Student: How can a nanobody cover a site where greasy side chains lie among charged and polar ones? The target is a putative restriction endonuclease domain-containing protein from Cyanobacteriota.

Target: MVTTTDQQPQTLSLEEFLQQQETKPATEFFYGNLTQKPMPTGKHSRLQSRLAREIDQRTEESEIALALTELRCTFGGRSLVPDIAVIRWENLPWDEDETIGDRFEQCPDWVIEILSPQQPQHLVMEKILFCLQHGTMLGWLIDPYVESVTVFKKDQAPTLHLSTPLPDTQDLALPMLDGLEDWQLYAKDLFGWLKRSTR

Starting nanobody: QVQLQESGGGLVQAGGSLRLSCAASGFTIGDSLMGWYRQAPGKEREFVAWILGPDATLYADSVKGRFTISRDNAKNTVYLQMNSLKPEDTAVYYCARFEIRRGRMIEYWGQGTQVTVSS

Predicted starting complex, target first:
Amino acid sequence: MVTTTDQQPQTLSLEEFLQQQETKPATEFFYGNLTQKPMPTGKHSRLQSRLAREIDQRTEESEIALALTELRCTFGGRSLVPDIAVIRWENLPWDEDETIGDRFEQCPDWVIEILSPQQPQHLVMEKILFCLQHGTMLGWLIDPYVESVTVFKKDQAPTLHLSTPLPDTQDLALPMLDGLEDWQLYAKDLFGWLKRSTR
Amino acid sequence: QVQLQESGGGLVQAGGSLRLSCAASGFTIGDSLMGWYRQAPGKEREFVAWILGPDATLYADSVKGRFTISRDNAKNTVYLQMNSLKPEDTAVYYCARFEIRRGRMIEYWGQGTQVTVSS
């Protein structure tokens, strides 16, 4: 065997990446590149926390799904850390003692990404499309600065939902994972979570 | 000004192949969600494929395994390689670009190129 250490620089393999210590914020292995996620802003953190809670409140007791935040998902030769990974109960890994397992090696069923100011939108869209390619059923791209949610589903054109709908347009509830059709959440409700409450 | 120009359509026998091209001007395709759609007579326009990057592609089930979307950044062009063509693939094929700007989905569409598959 000819040694390869003298002939070419080595690119990091997925297996080598997964042996590295986790970073804060998390680093993703995507398309052979390492990309560290930005530190969350207040808007990002608030939407992530509240949305995960709203989903779990509707899915956990009935064992439909869990909304997991900052979960490393490794599949299709890539390793991603979605802001929220919604995973159907039948797809969750369980250890022998019936506790949730640590290794998630399938795409989420519903992927939710919340833009930070430093993130180019197209790079976040690439993550969502990659998830859809590997079996994800629903993708949300949330932009807290424009107050929009872009929804991606396989075999449909993307749809855009605004906190303030355009004139002469219908204000539609955000598309949900199958099993949550009776939850009527509008973009205005979601972005309303950023507002200061008065009592 | 964003413009999309399709080419490469034509008449082909069933089982044949065609390659469609979509030349883009007014933007660099490398950062854009681009796609192909098709519309048969009397039917609604339907999704064929999306591309955002070399590994970020998505296909309609009806074309998966037969069609391949790709791009050439140096030529600022998106391609649709269509193999094993069937008469039901007969349609006008449109190139599309989707952009979100100031809370709007802006859709750019080409003029379309006719593909006719004869049995």
């Amino acid at each position: 065997m000819v040694t390869t250490t003298d002939q070419q620089p080595q690119t990091l393999s997925l297996e080598e990446f997964l042996q590295q210590q986790e970073t804060k914020p998390a680093t993703e292995f995507f398309y052979g590149n390492l990309t560290q996620k930005p530190m969350p802003t207040g808007k990002h953190s608030r939407l992530q926390s509240r949305l995960a809670r709203e989903i779990d409140q509707r899915t956990e007791e009935s064992e439909i799904a869990l909304a997991l935040t900052e979960l490393r998902c490794t599949f299709g030769g890539r390793s991603l850390v979605p802001d929220i990974a919604v995973i159907r109960w039948e797809n969750l890994p369980w250890d022998e003692d019936e506790t949730i397992g640590d290794r998630f090696e399938q795409c989420p069923d519903w992927v939710i990404e919340i833009l930070s100011p430093q993130q180019p939108q197209h790079l976040v869209m690439e993550k969502i499309l990659f998830c859809l390619q590997h079996g994800t059923m629903l993708g949300w791209l949330i932009d807290p600065y424009v107050e929009s949610v872009t929804v991606f589903k396989k075999d449909q054109a993307p749809t855009l939902h605004l906190s303030t709908p355009l004139p002469d347009t219908q204000d539609l509830a955000l598309p949900m994972l199958d099993g949550l059709e009776d939850w009527q959440l509008y973009a205005k409700d979601l972005f309303g979570w950023l507002k200061r409450s008065t009592r | 000004q964003v413009q999309l120009q399709e080419s490469g359509g034509g008449l082909v026998q069933a089982g044949g192949s065609l390659r469609l091209s979509c030349a883009a001007s007014g933007f660099t395709i490398g950062d854009s969600l681009m796609g192909w759609y098709r519309q048969a007579p009397g039917k609604e326009r339907e999704f064929v494929a999306w591309i955002l990057g070399p590994d970020a592609t998505l296909y309609a089930d009806s074309v998966k395994g037969r069609f391949t979307i790709s791009r050439d950044n140096a030529k600022n062009t998106v391609y649709l390689q269509m193999n094993s063509l069937k008469p039901e693939d007969t349609a006008v094929y449109y190139c599309a670009r989707f952009e979100i700007r100031r809370g709007r989905m802006i859709e750019y569409w080409g003029q379309g190129t006719q593909v006719t598959v004869s049995s």

Tutor: It has to bury nonpolar surface without stranding polar groups away from water. Every structure and outcome here is computed, and none comes from a binding measurement. Numbering is sequential along each chain rather than by an antibody scheme. Each candidate is compared with the parent sequence, the best design so far.

Student: The binder's I100, in CDR3, rests against target Q121 and T150. What does I100D do?

Tutor: It is predicted to weaken binding. No reliable pose emerges, but a charge probably substitutes poorly for nonpolar packing.

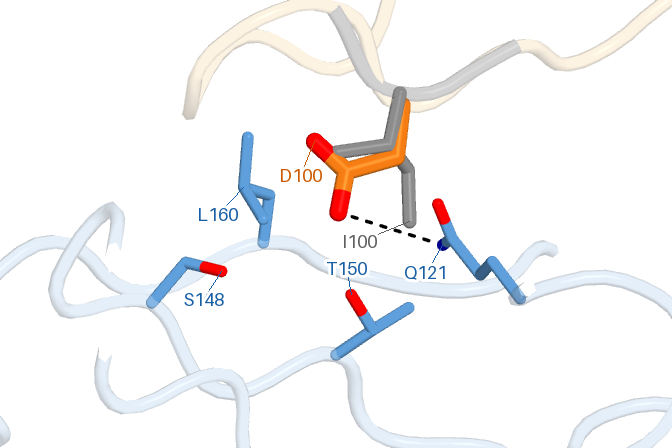
I100D near target Q121, T150 and L160, with the old side chain gray, the new one orange and target residues blue. These views use one predicted model apiece and draw its polar contacts as dashes; a bond that most other predictions lack is treated as absent in the text.

Student: And L58E+M105V? In CDR2, L58 touches target L132, Q133 and K154; in CDR3, M105 touches target P158 and L160.

Tutor: Predicted affinity falls sharply, and the binder cannot be placed with confidence. Burying glutamate may be costly, though either change could be responsible.

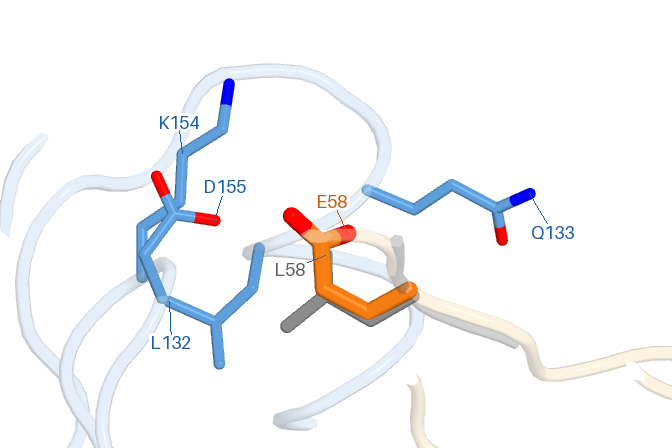
L58E beside target L132, Q133 and K154.

Student: D55 in CDR2 lies against target Y31 and forms a backbone hydrogen bond to it. What about D55W?

Tutor: The calculation strongly disfavors it. Tryptophan may be too bulky, but without a dependable pose that is a guess.

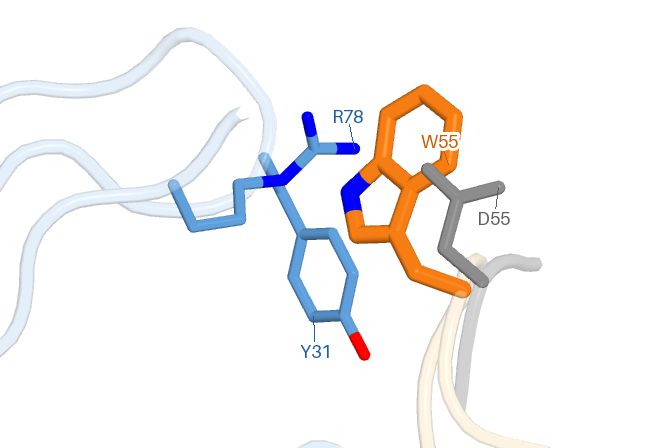
D55W laid onto the parent sequence's pose, near target Y31 and R78.

Student: What if L58Y puts a ring where leucine meets target L132, Q133 and K154?

Tutor: Predicted binding is about the same, so the parent sequence stays. Tyrosine keeps target L132 and Q133, which may be enough, although it loses K154 and binder D55 loses target Y31.

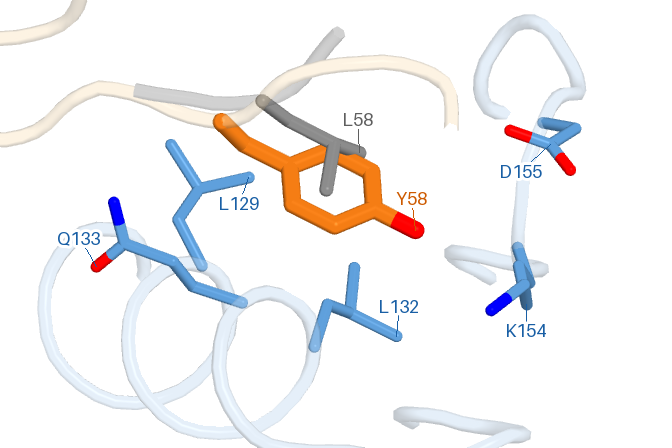
L58Y among target L129, L132, Q133 and K154.

Student: And D55Y, replacing that aspartate against target Y31?

Tutor: Predicted binding is stronger, and this becomes the parent sequence. Y55 still touches Y31, without the hydrogen bond. Binder Y37 gains a hydrogen bond to the target's A157 backbone and binder A56 reaches target L129, while binder L52 leaves target H122. A single aromatic ring may fit where tryptophan's fused rings do not.

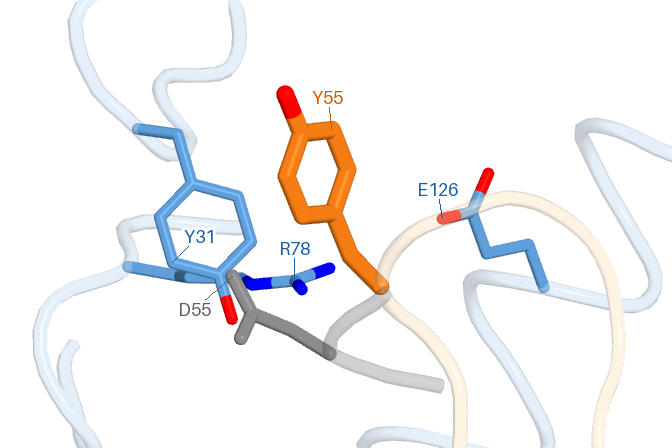
D55Y with target Y31, R78 and E126.

Student: P54 in CDR2 has no lasting contact with the target. Does P54D matter?

Tutor: Predicted affinity falls. Aspartate finds no steady partner either, so contacts don't explain it; proline may help shape the loop.

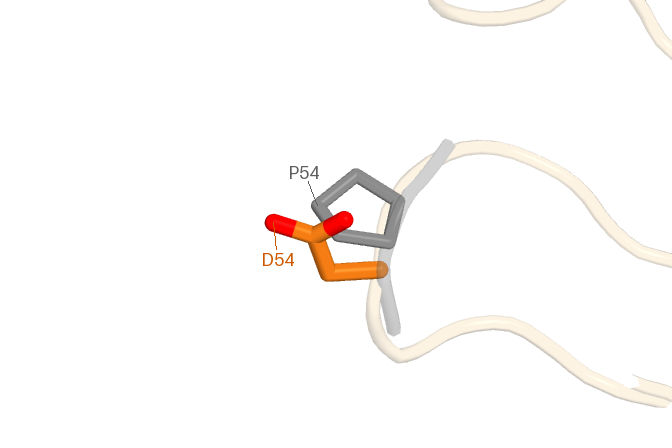
P54D, with no target residue near enough to draw.

Student: How about A56K+F98H? A56 in CDR2 touches target E126 and L129, and F98 in CDR3 touches target A157 and P158.

Tutor: Predicted affinity hardly moves, and neither change is kept. K56 retains only E126, while H98 retains both partners. Binder I100 gains contacts as binder D31, L33 and Y37 lose some, perhaps an even trade.

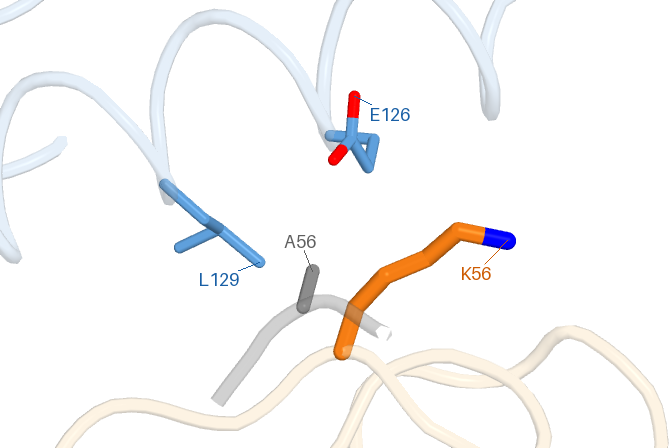
A56K beside target E126 and L129.

Student: Y55G+L58N replaces the ring on target Y31 and the leucine on target L132, Q133 and K154. What follows?

Tutor: Predicted binding is much weaker, with no trustworthy pose. Both changes remove nonpolar surface, a plausible cause, but their effects can't be separated.

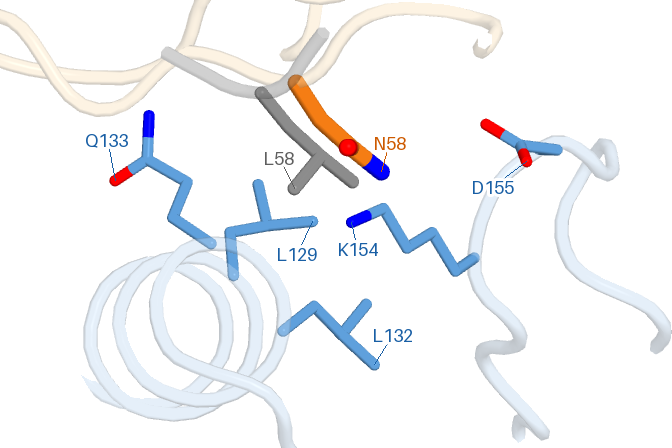
L58N near target L129, L132, Q133 and K154.

Student: T57 in CDR2 makes a backbone hydrogen bond to target Q133. What does T57V do?

Tutor: It is disfavored by the calculation. That bond survives, but binder Y37 loses its bond to target A157, and binder A56 leaves target L129. Removing the polar hydroxyl may shift how the binder sits.

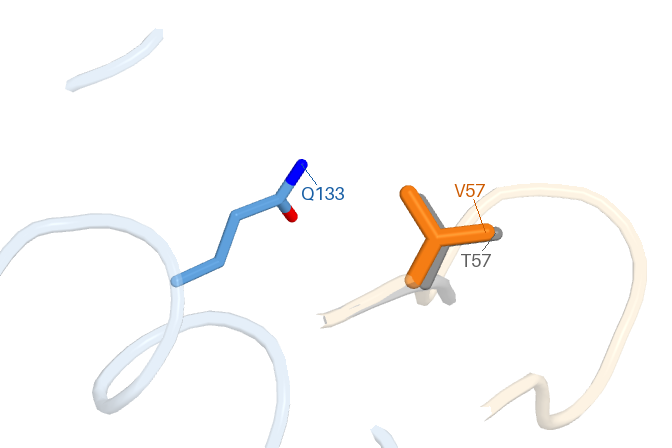
T57V beside target Q133.

Student: D31 in CDR1 leans on target H122. And D31N?

Tutor: Predicted affinity drops steeply, leaving the pose uncertain. The shapes are so similar that the lost negative charge is the likely cause.

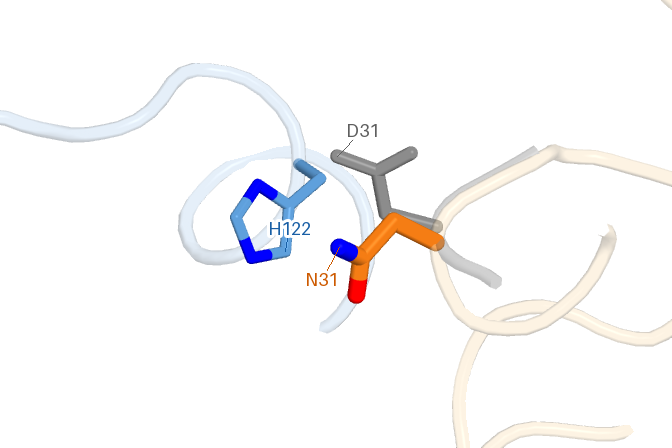
D31N beside target H122.

Student: What about M105L, where methionine covers target P158 and L160?

Tutor: Predicted binding is essentially unchanged, so methionine stays. Leucine keeps both and adds target T159, perhaps offset by binder L33 losing target M125.

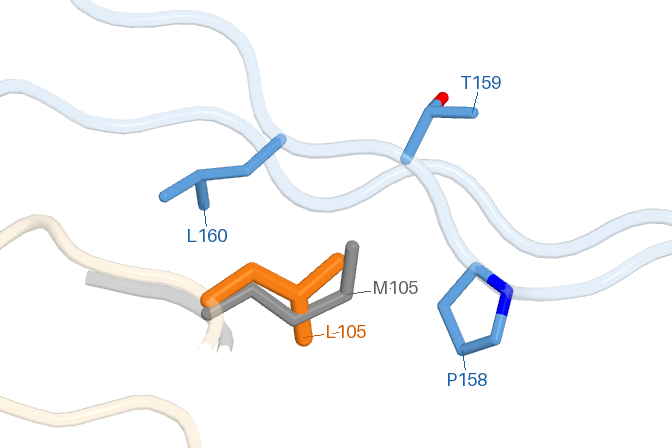
M105L with target P158, T159 and L160.

Student: L58V shortens the side chain facing target L132, Q133 and K154. How does it fare?

Tutor: It is predicted to strengthen binding and is carried forward. Valine holds those neighbors and adds target L129, suggesting that a compact nonpolar group nestles better against this helix.

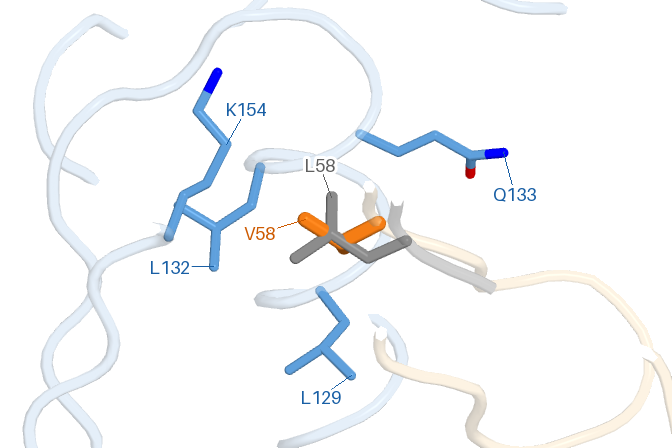
L58V among target L129, L132, Q133 and K154.

Student: And G53R+T57S in CDR2? G53 only grazes target E126, while T57 now hydrogen-bonds to target Q133 through both backbone and side chain.

Tutor: Predicted binding is weaker. R53 lies against E126, and S57 keeps only the backbone bond. Losing either glycine's flexibility or threonine's side-chain bond could account for it.

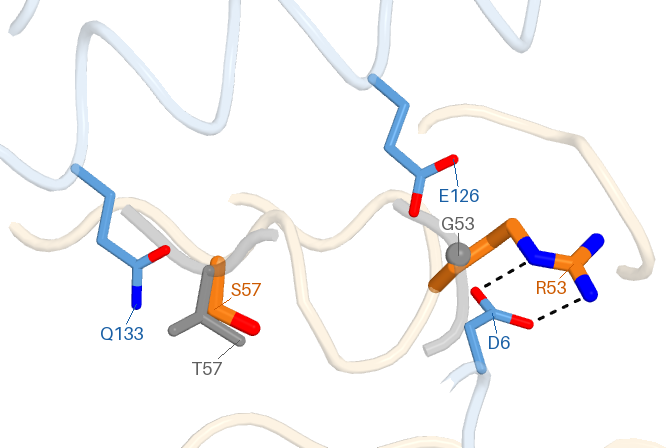
G53R+T57S with target D6, E126 and Q133.

Student: What of T57R+M105L, changing that threonine at target Q133 and the methionine on target P158 and L160?

Tutor: Predicted affinity rises, and both enter the parent sequence. R57 keeps just the backbone bond, and L105 touches target T159 and L160. M105L alone makes little difference in an earlier background, which hints at arginine or the combination, but the contacts don't explain the gain.

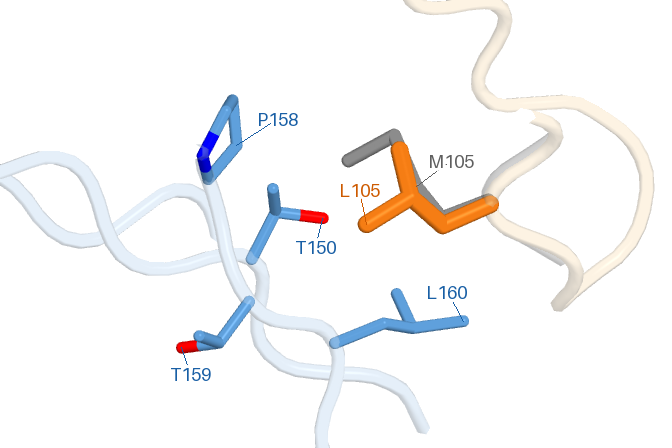
M105L near target T150, P158, T159 and L160.

Student: W50 in CDR2 spans target L129, L132, F152, K153 and P158. What happens with W50Y?

Tutor: The calculation disfavors it. Tyrosine hydrogen-bonds to the target's Q156 backbone but keeps only P158 of those partners. The smaller ring probably leaves too much of the patch uncovered.

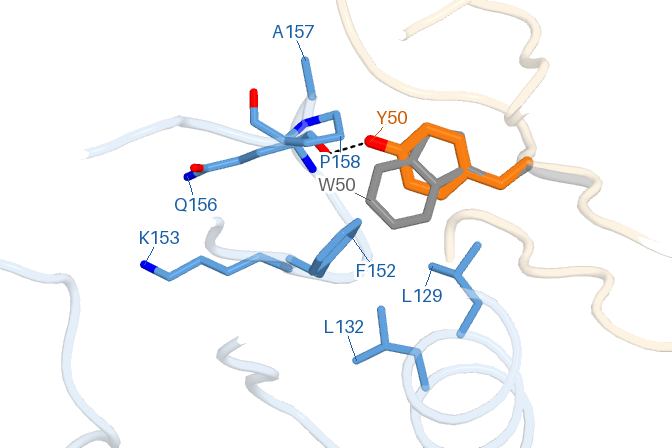
W50Y with target L129, L132, F152, Q156 and P158.

Student: Binder I100 touches target Q121 and T150, now with a backbone hydrogen bond to Q121. And I100E?

Tutor: It is predicted to weaken binding greatly. Glutamate trades those contacts for target L160, and binder W50 loses target L132, despite gains at binder D31 and L33. As with aspartate, an acid seems ill suited here.

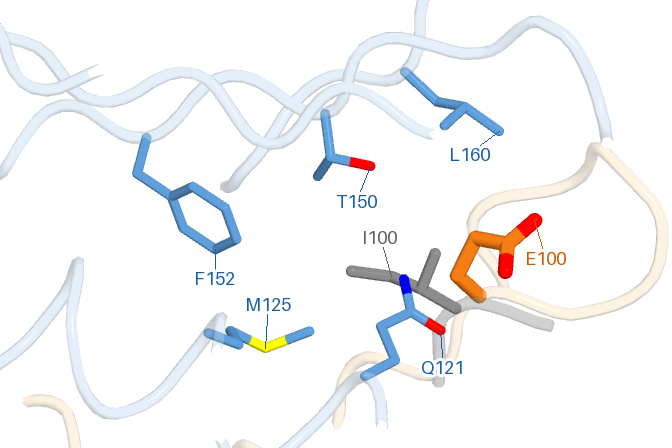
I100E near target Q121, T150 and L160.

Student: What about V58N, where valine meets target L129, L132, Q133 and K154?

Tutor: Predicted binding is far weaker. Asparagine merely brushes L132 and Q133, binder F47 and W50 lose contacts, and binder D61 and K64 come near like charges on the target. A polar amide apparently cannot seat this region as valine does.

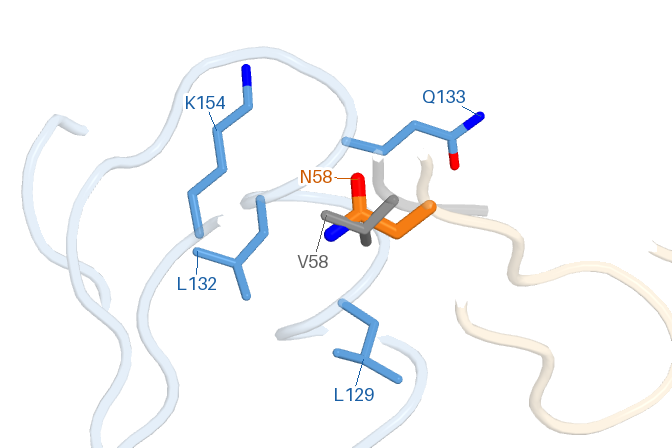
V58N among target L129, L132, Q133 and K154.

Student: Which candidate comes out best overall?

Tutor: The one carrying D55Y+T57R+L58V+M105L, with a confidently modelled interface and much stronger predicted binding than the start.

Final nanobody: QVQLQESGGGLVQAGGSLRLSCAASGFTIGDSLMGWYRQAPGKEREFVAWILGPYARVYADSVKGRFTISRDNAKNTVYLQMNSLKPEDTAVYYCARFEIRRGRLIEYWGQGTQVTVSS

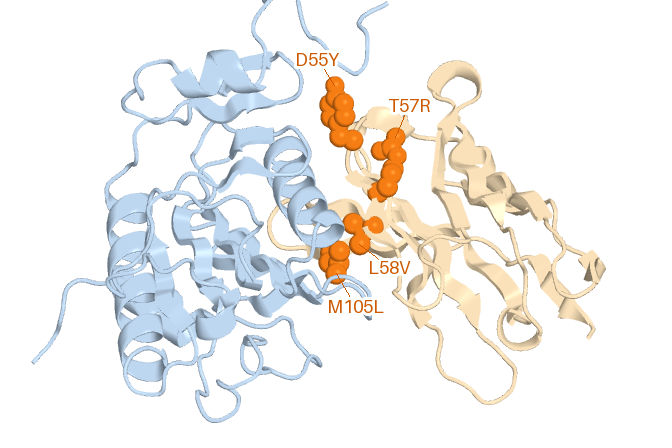
The final complex, target pale blue and binder pale orange, with side chains that differ from the start as orange spheres.

Student: So what does this target want from a binder?

Tutor: The predictions favor a nonpolar core built on CDR2: broad W50 over target L129, L132, F152 and P158, compact V58 beside it, L52 on target M125 and L129, and Y55 on target F30 and Y31. In CDR3, hydrophobic F98, I100 and L105 cover target P158, T150 and L160, respectively.

Around that core, they favor keeping binder D31 by target H122, proline at 54, and the backbone bond from 57 to target Q133, best with arginine there alongside L105. Framework D61 supplies a salt bridge to target K154. In the binder, they argue against acids at 54 or 100, asparagine at 31 or 58, tyrosine at 50, tryptophan at 55 and valine at 57.